# Varying a nanobody against a SnoaL-like protein

The target was a SnoaL-like domain-containing protein from Actinomycetota.

Target sequence: MTTALPDPVATAIDATNAGDLQAFLDAFTPDGAVDDWGRVFTGPTEIAGWSDNEFIGKNVTLEVTEVTTTGADTVVIATVGGDGFNGPSTFTYTVSGDKLSRMMIRE

Starting nanobody, numbered sequentially along the chain: QLQLVESGGGLVQPGGSLRLSCEASGFTFSPIAMGWYRQAPGKQRELVAFIAHRGSTYLADSVKGRFTISRDNAKNTVYLQMNSLRPEDTAIYYCAKGDIDEDGDQKLYWGKGTPVTVSS

Backbone model:
């Protein structure tokens, strides 16, 4: 079953692939969070710092290979490229309204 | 010793402009992300602008289109250009540097702040 990405998820992935910090942070609700293997960064201040060190600052790219949406959660399996980790990872995006309340990263 | 020294604040009329500067010392500046925060009376400190070590920027919704953040690594300085100022921009503006400790947790180091008053 081909499942289209919800708009806020697609926006976040596009911002990541464009290296666009503004668009990436704007995709989150004000209290939105990134959960990177249990390390939680809440709000634009913490997410921006994390992103500079580990995400957009490492030129991360996401090549989506699988998408599964259940309720507010969209599970994306992507091949990660860039200057840091390379390989498959699982990104779970939680939608709240027209934005994201969470992006969780696991294997 | 690590220091962040803000300057450029003052009293300005609505619609006016100010340029804030933050001169950094006591650390290697160029690989470090920098930010501007502000705190209005009775409110919590909020992120205004952020500039990544590679130059990508972020501006809070409340200042998009009016403020610009930039850096000059040769002068160890980060700037906040503030245009079309409004009374709600009145606050103490703080320069901040990020740091990541050995556990990967972020810490912010703050300057003393420079007050900005926008009054009609």
């Amino acid at each position: 079953m081909t499942t289209a990405l919800p708009d806020p998820v697609a926006t976040a992935i596009d911002a990541t692939n464009a290296g666009d910090l503004q668009a990436f942070l704007d995709a989150f609700t004000p209290d939105g969070a990134v959960d990177d293997w249990g390390r939680v960064f809440t709000g634009p201040t913490e997410i921006a710092g994390w992103s500079d060190n580990e995400f957009i600052g490492k030129n991360v790219t996401l090549e989506v290979t699988e998408v599964t949406t259940t309720g507010a959660d969209t599970v994306v399996i992507a091949t990660v490229g860039g200057d840091g980790f390379n390989g498959p990872s699982t990104f779970t995006y939680t939608v709240s309204g027209d934005k994201l309340s969470r992006m969780m990263i696991r294997e | 010793q690590l220091q962040l020294v803000e300057s450029g604040g003052g009293l300005v009329q609505p619609g006016g402009s100010l340029r804030l500067s933050c001169e950094a010392s006591g650390f290697t500046f160029s690989p470090i992300a920098m930010g501007w925060y502000r705190q209005a009376p009775g409110k919590q400190r909020e992120l205004v602008a952020f500039i990544a070590h590679r130059g990508s920027t972020y501006l809070a919704d409340s200042v998009k289109g009016r403020f610009t953040i930039s850096r000059d690594n040769a002068k160890n300085t980060v700037y906040l250009q503030m245009n079309s100022l409004r009374p709600e921009d009145t606050a103490i503006y703080y320069c901040a540097k990020g740091d990541i400790d050995e556990d990967g947790d972020q810490k912010l180091y703050w300057g003393k702040g420079t007050p900005v008053t926008v009054s009609s």

All structures here were computer models, and every effect on binding was predicted from them rather than measured.

## T57→L

The first design replaced T57, in the binder's CDR2 loop, with leucine, and it underperformed the start by a wide margin in silico. The threonine had only grazed the target's L21 and Q22, yet with leucine the nanobody could not be placed reliably. Such light contacts did not explain so large a drop.

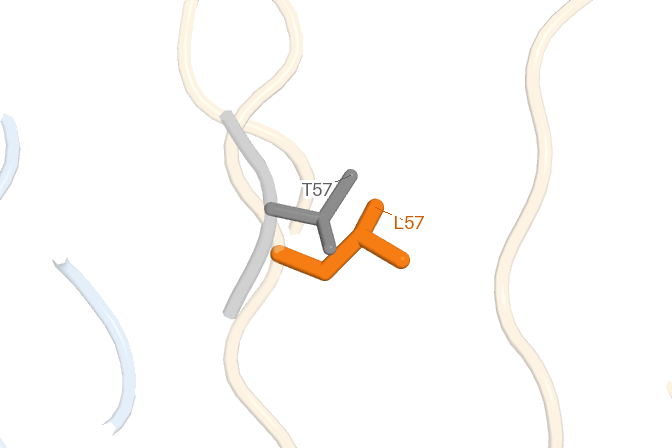
Close-up of T57→L, with the old side chain gray and the new one orange; target residues, blue when shown, were too distant to draw. Throughout, dashed lines are the polar contacts of just the one model drawn; a bond that most other predictions lack is treated as absent in the text.

## Q106→N

Changing Q106 in CDR3 to asparagine gave a design that underperformed the start. The glutamine had rested against the target's F41, E46 and G49 and hydrogen-bonded to the backbone of E46, while the variant's binding mode was uncertain. Asparagine keeps the amide but is one carbon shorter, so it may have lacked the reach.

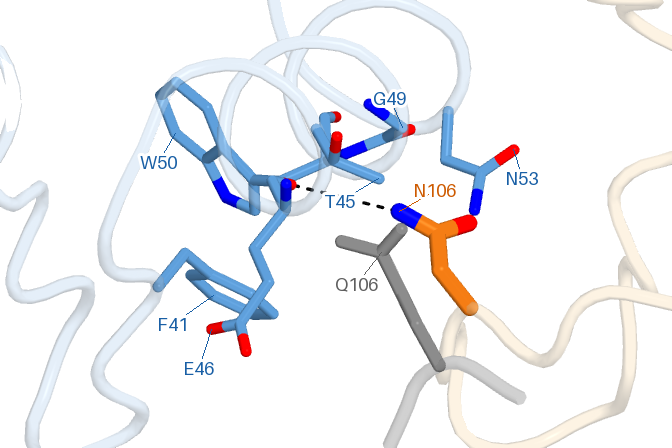
Q106→N beside the target's F41, T45, E46, G49, W50 and N53.

## G104→L

With leucine in place of G104 in CDR3, the nanobody badly underperformed the start. The glycine backbone had made a hydrogen bond to the target's R39, and no trustworthy complex emerged after the change. Glycine can adopt backbone angles that strain other residues, and the loop may have needed that freedom.

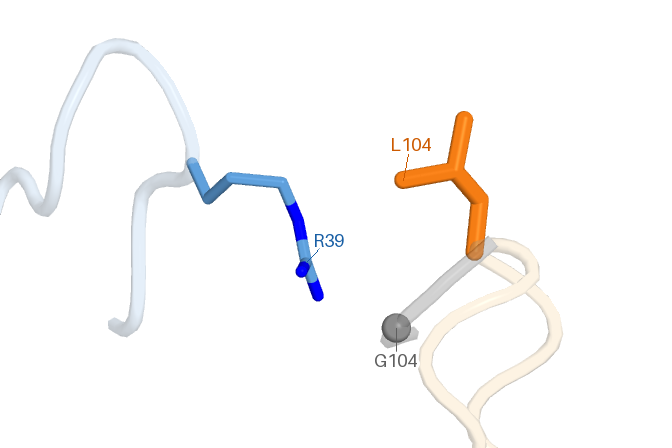
G104→L laid onto the earlier design's pose, with the target's R39.

## Y58→W

Tryptophan at CDR2 position 58 greatly underperformed the starting tyrosine in silico. Y58 had nestled among the target's L21, Q22, L25 and P44, a largely nonpolar patch well suited to an aromatic ring. The variant had no dependable placement, perhaps because the wider double ring fitted that patch poorly.

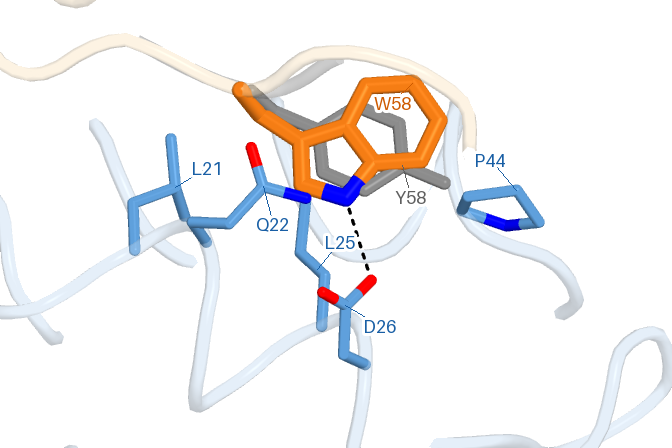
Y58→W among the target's L21, Q22, L25, D26 and P44.

## G104→Y

The next design put tyrosine at G104 in CDR3 and heavily underperformed the start. Its model was too uncertain to show whether the backbone hydrogen bond to the target's R39 survived. A ring can stack against arginine, but any such benefit was probably outweighed by losing glycine's small size and flexibility.

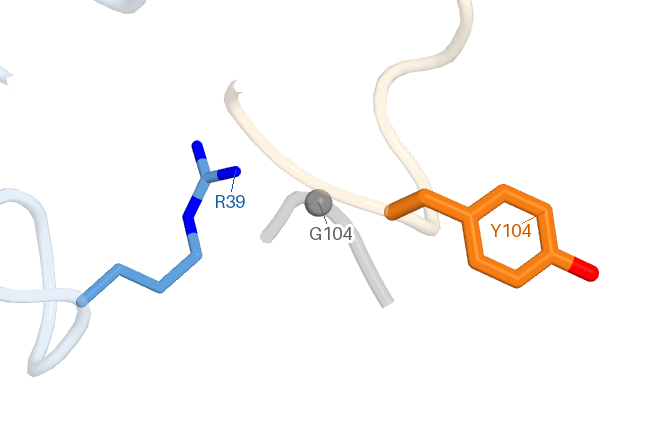
G104→Y next to the target's R39.

## Y58→F

Swapping the binder's Y58 for phenylalanine made the design underperform the start severely. Only a hydroxyl was removed from the ring that had covered the target's L21, Q22, L25 and P44, yet the complex became uncertain. No hydrogen bond to the target had been seen for that hydroxyl, so the contacts left the preference for tyrosine unexplained.

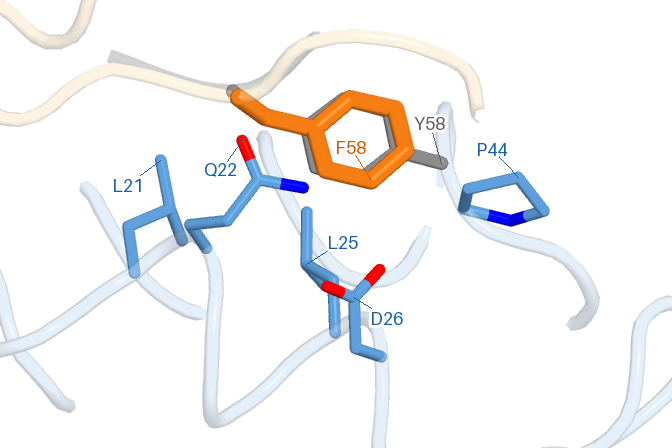
Y58→F with the target's L21, Q22, L25, D26 and P44.

## R54→Y

When R54 in CDR2 became tyrosine, the design underperformed the start by a long way. The arginine had lain against the target's G57, hydrogen-bonded to its backbone and formed a salt bridge with the target's D83. The variant found no convincing position, possibly because a rigid, neutral ring could not stand in for a flexible, positive side chain.

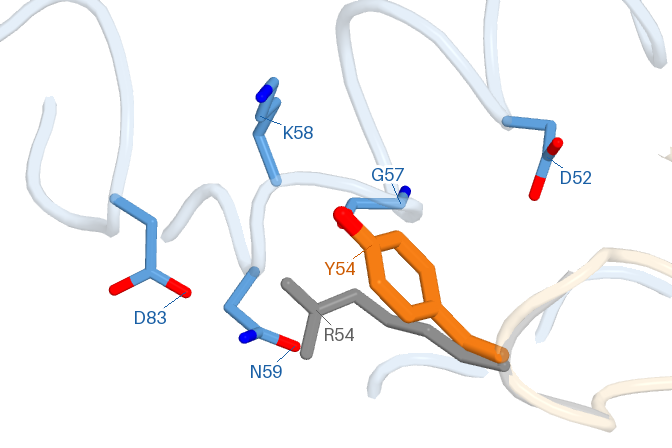
R54→Y near the target's D52, G57, K58, N59 and D83.

## S56→W

A design with tryptophan at S56 in CDR2 sharply underperformed the start in silico. The serine had just brushed the target's G19 and L21, and no reliable contacts could be assigned to the tryptophan. Light contact need not mean spare room, and the bulky ring may have crowded the target or its own loop.

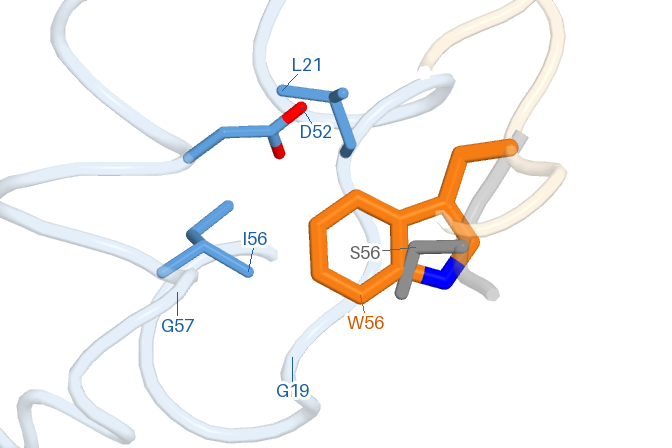
S56→W alongside the target's G19, L21, D52, I56 and G57.

## L108→I

Isoleucine at L108 in CDR3 performed about the same as the start, and the change was not kept. Both side chains only skimmed the target's T45. Exchanging similar hydrophobic residues at the fringe of the interface apparently mattered little.

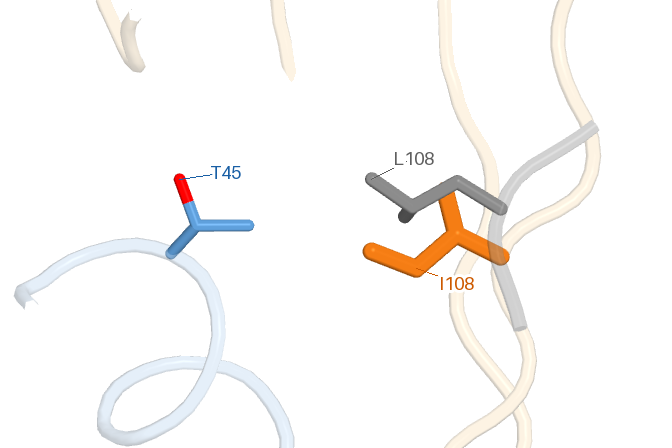
L108→I beside the target's T45.

## F50→V

The design with valine at F50 in CDR2 underperformed the start drastically. The phenyl ring had spanned the target's L21, A48 and D52, and without it the nanobody had no well-defined placement. Valine is also hydrophobic, but was probably too short to cover that stretch of helical surface.

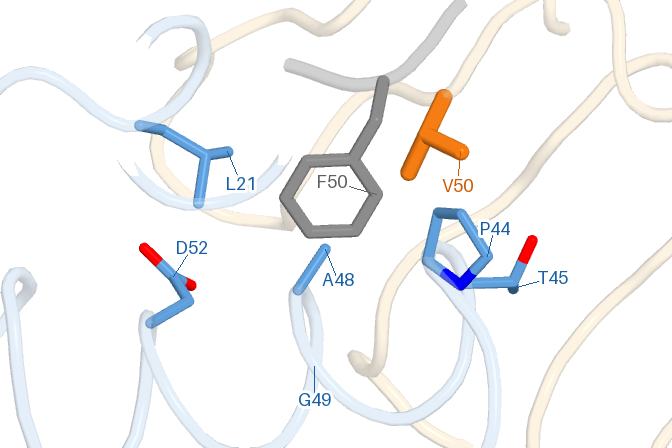
F50→V with the target's L21, P44, T45, A48, G49 and D52.

## L59→D

Aspartate at CDR2 position 59 strongly underperformed the starting leucine. L59 had hydrogen-bonded to the target's Q22 through its backbone, whereas the variant gave no credible complex. Aspartate could in principle make the same bond, so the cause may have been indirect, such as a shifted backbone or extra negative charge where the binder's D61 already lay near the target's D26.

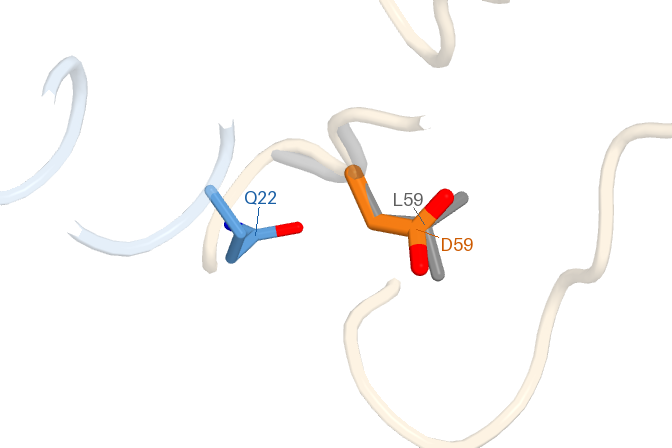
L59→D laid onto the earlier design's pose, with the target's Q22.

## G104→I

Replacing G104 in CDR3 with isoleucine produced a design that greatly underperformed the start. The backbone hydrogen bond to the target's R39 could no longer be confirmed, as the whole arrangement was in doubt. Leucine, tyrosine and isoleucine had all fared alike, suggesting that this spot needed glycine's flexibility or had no room for bulk.

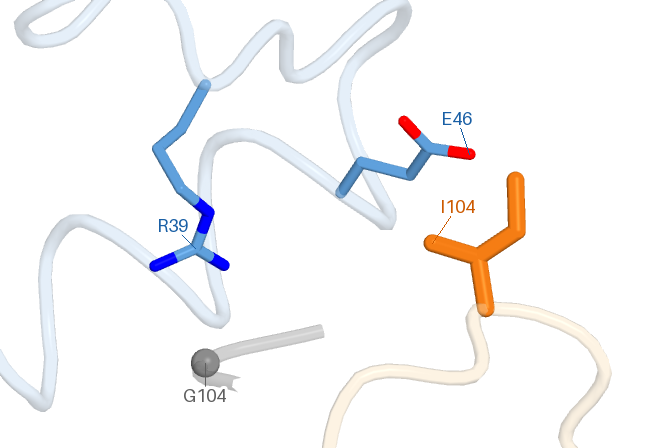
G104→I laid onto the earlier design's pose, with the target's R39 and E46.

## G98→D

With aspartate in place of G98 in CDR3, the nanobody far outperformed the start in silico and became the best design so far. The glycine had made no consistent contact, and the aspartate only lightly met the target's G49. Further along the loop, however, the binder's Q106 gained a hydrogen bond to the backbone of the target's T45. The aspartate may therefore have helped by settling CDR3 into a more suitable shape.

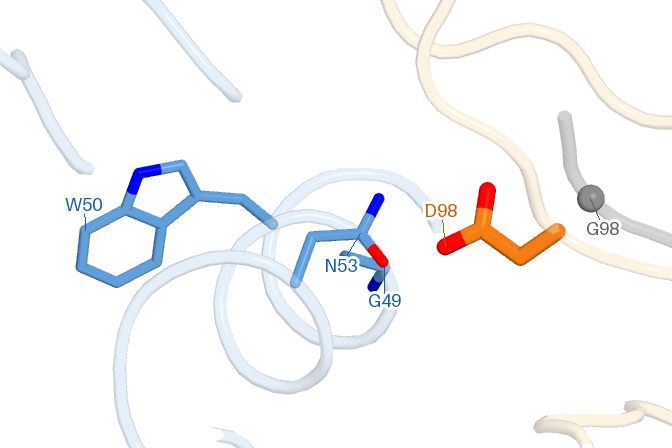
G98→D near the target's G49, W50 and N53.

## D105→Y

Adding D105→Y in CDR3 gave a design that outperformed G98→D alone, and both changes were carried forward. D105 had had no lasting contact with the target, but the tyrosine lay against the target's R39 and F41. These strand residues suit an aromatic partner, which can meet both arginine's flat charged group and phenylalanine's ring. That added packing was the likely source of the gain.

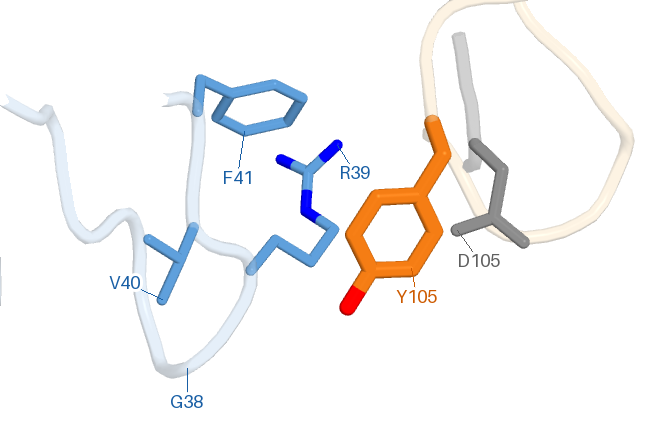
D105→Y with the target's G38, R39, V40 and F41.

## A52→Y

Tyrosine at the binder's A52, in CDR2, underperformed the best design so far by a large margin. The alanine had made glancing contact with the target's L21 and D52, and the variant could not be positioned with any certainty. With the binder's F50 and H53 already gathered around that aspartate, there was probably no space for another ring.

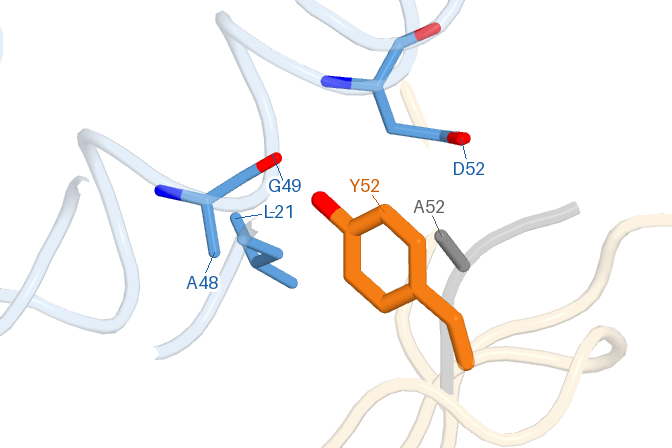
A52→Y beside the target's L21, A48, G49 and D52.

## T57→I

Changing T57 in CDR2 to isoleucine left the nanobody roughly level with the best design so far, so threonine stayed. Where threonine had grazed the target's L21 and Q22, the isoleucine's backbone hydrogen-bonded to the backbone of Q22. Meanwhile the binder's D98 came close to the target's D52, and repulsion between those negative charges may have offset the new bond.

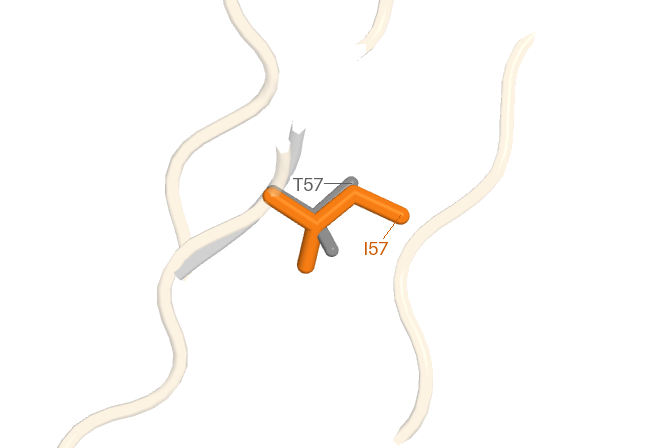
T57→I, with no target residue near enough to draw.

## Q106→Y

The design with tyrosine at Q106 in CDR3 heavily underperformed the best design so far in silico. By this stage the glutamine sat against the target's T45 and hydrogen-bonded to its backbone. Tyrosine instead reached the target's F41, W50, N53 and E54, with a hydrogen bond to E54, while the binder's I100 lost its contact with the target's N53. The new contacts looked attractive, but apparently did not make up for the arrangement they displaced.

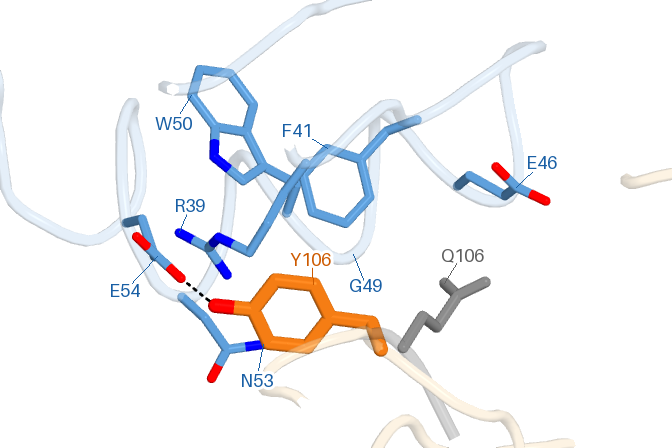
Q106→Y among the target's R39, F41, E46, G49, W50, N53 and E54.

## T57→F

When T57 in CDR2 became phenylalanine, the result badly underperformed the best design so far. Threonine's faint contacts with the target's L21 and Q22 gave way to an unreliable model. Threonine and isoleucine both branch at the first side-chain carbon, while leucine and phenylalanine do not. Such branching favors an extended backbone, which may have been what this position required.

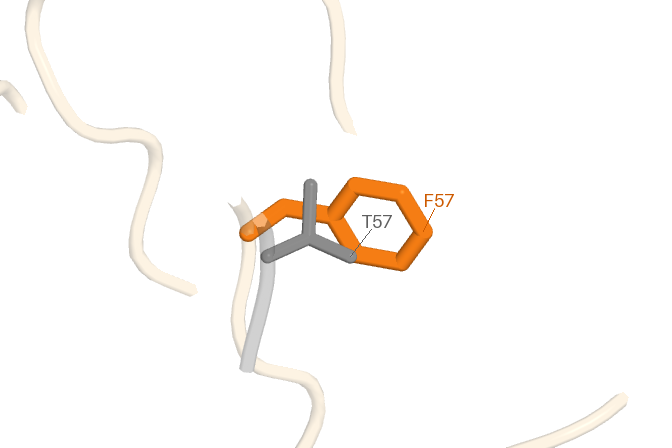
T57→F, with no target residue within drawing distance.

## I32→Y

Putting tyrosine at I32 in CDR1 made the nanobody outperform the best design so far in silico, and the change was kept. Neither residue contacted the target consistently, but the binder's F50 gained a contact with the target's G49. The tyrosine may have adjusted how the neighboring loops sat, though the contacts did not show how.

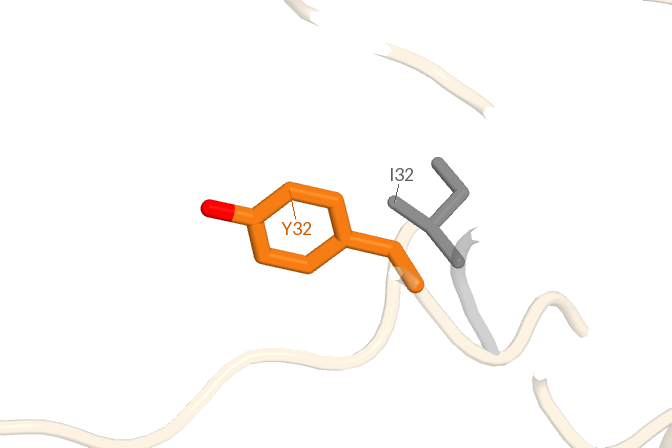
I32→Y, with no target residue close enough to appear.

## The final design

The best design overall combined I32→Y, G98→D and D105→Y. It far outperformed the start in silico, and its interface was predicted with confidence.

Final sequence: QLQLVESGGGLVQPGGSLRLSCEASGFTFSPYAMGWYRQAPGKQRELVAFIAHRGSTYLADSVKGRFTISRDNAKNTVYLQMNSLRPEDTAIYYCAKDDIDEDGYQKLYWGKGTPVTVSS

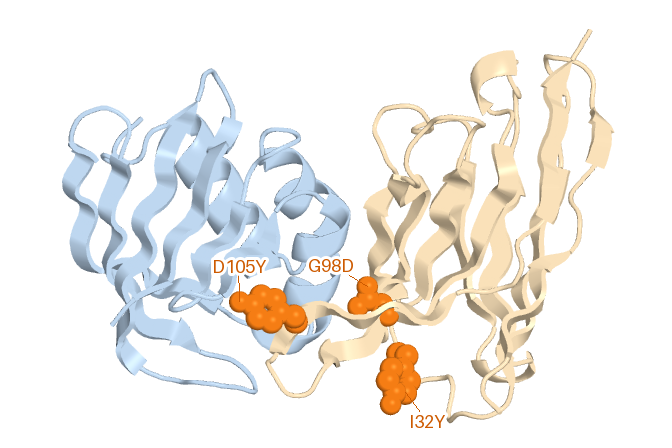
The whole final complex, with the target pale blue, the binder pale orange and the side chains that differ from the start as orange spheres.

## What this target wants from a binder

The predictions favored aromatic rings at particular binder positions: F50 across the target's L21, A48, G49 and D52, Y58 on its L21, Q22, L25 and P44, and Y105 against its R39 and F41. Around them, the binder's A33 and H53 engaged the target's D52, and its I100 met the target's N53. From the framework, Y37 and L47 covered the target's T45 and P44, and K64 paired with the target's D26.

Backbone hydrogen bonds also featured. The models preferred glutamine at binder position 106, reaching the backbone of the target's T45, along with glycine at 104 and leucine at 59, whose own backbones bonded to the target's R39 and Q22 respectively. They also favored residues with little or no direct contact, namely the binder's Y32, D98 and a threonine or isoleucine at 57, plausibly for their effect on loop shape.

The predictions argued against bulky side chains at binder positions 52, 56 and 104, valine at 50, aspartate at 59, and even close relatives of Y58 and Q106. They preferred arginine to tyrosine at 54, although its starting contacts were not evident in the final model. Overall, they favored keeping the CDR2 face intact and adding an aromatic ring where CDR3 passed the target's strand.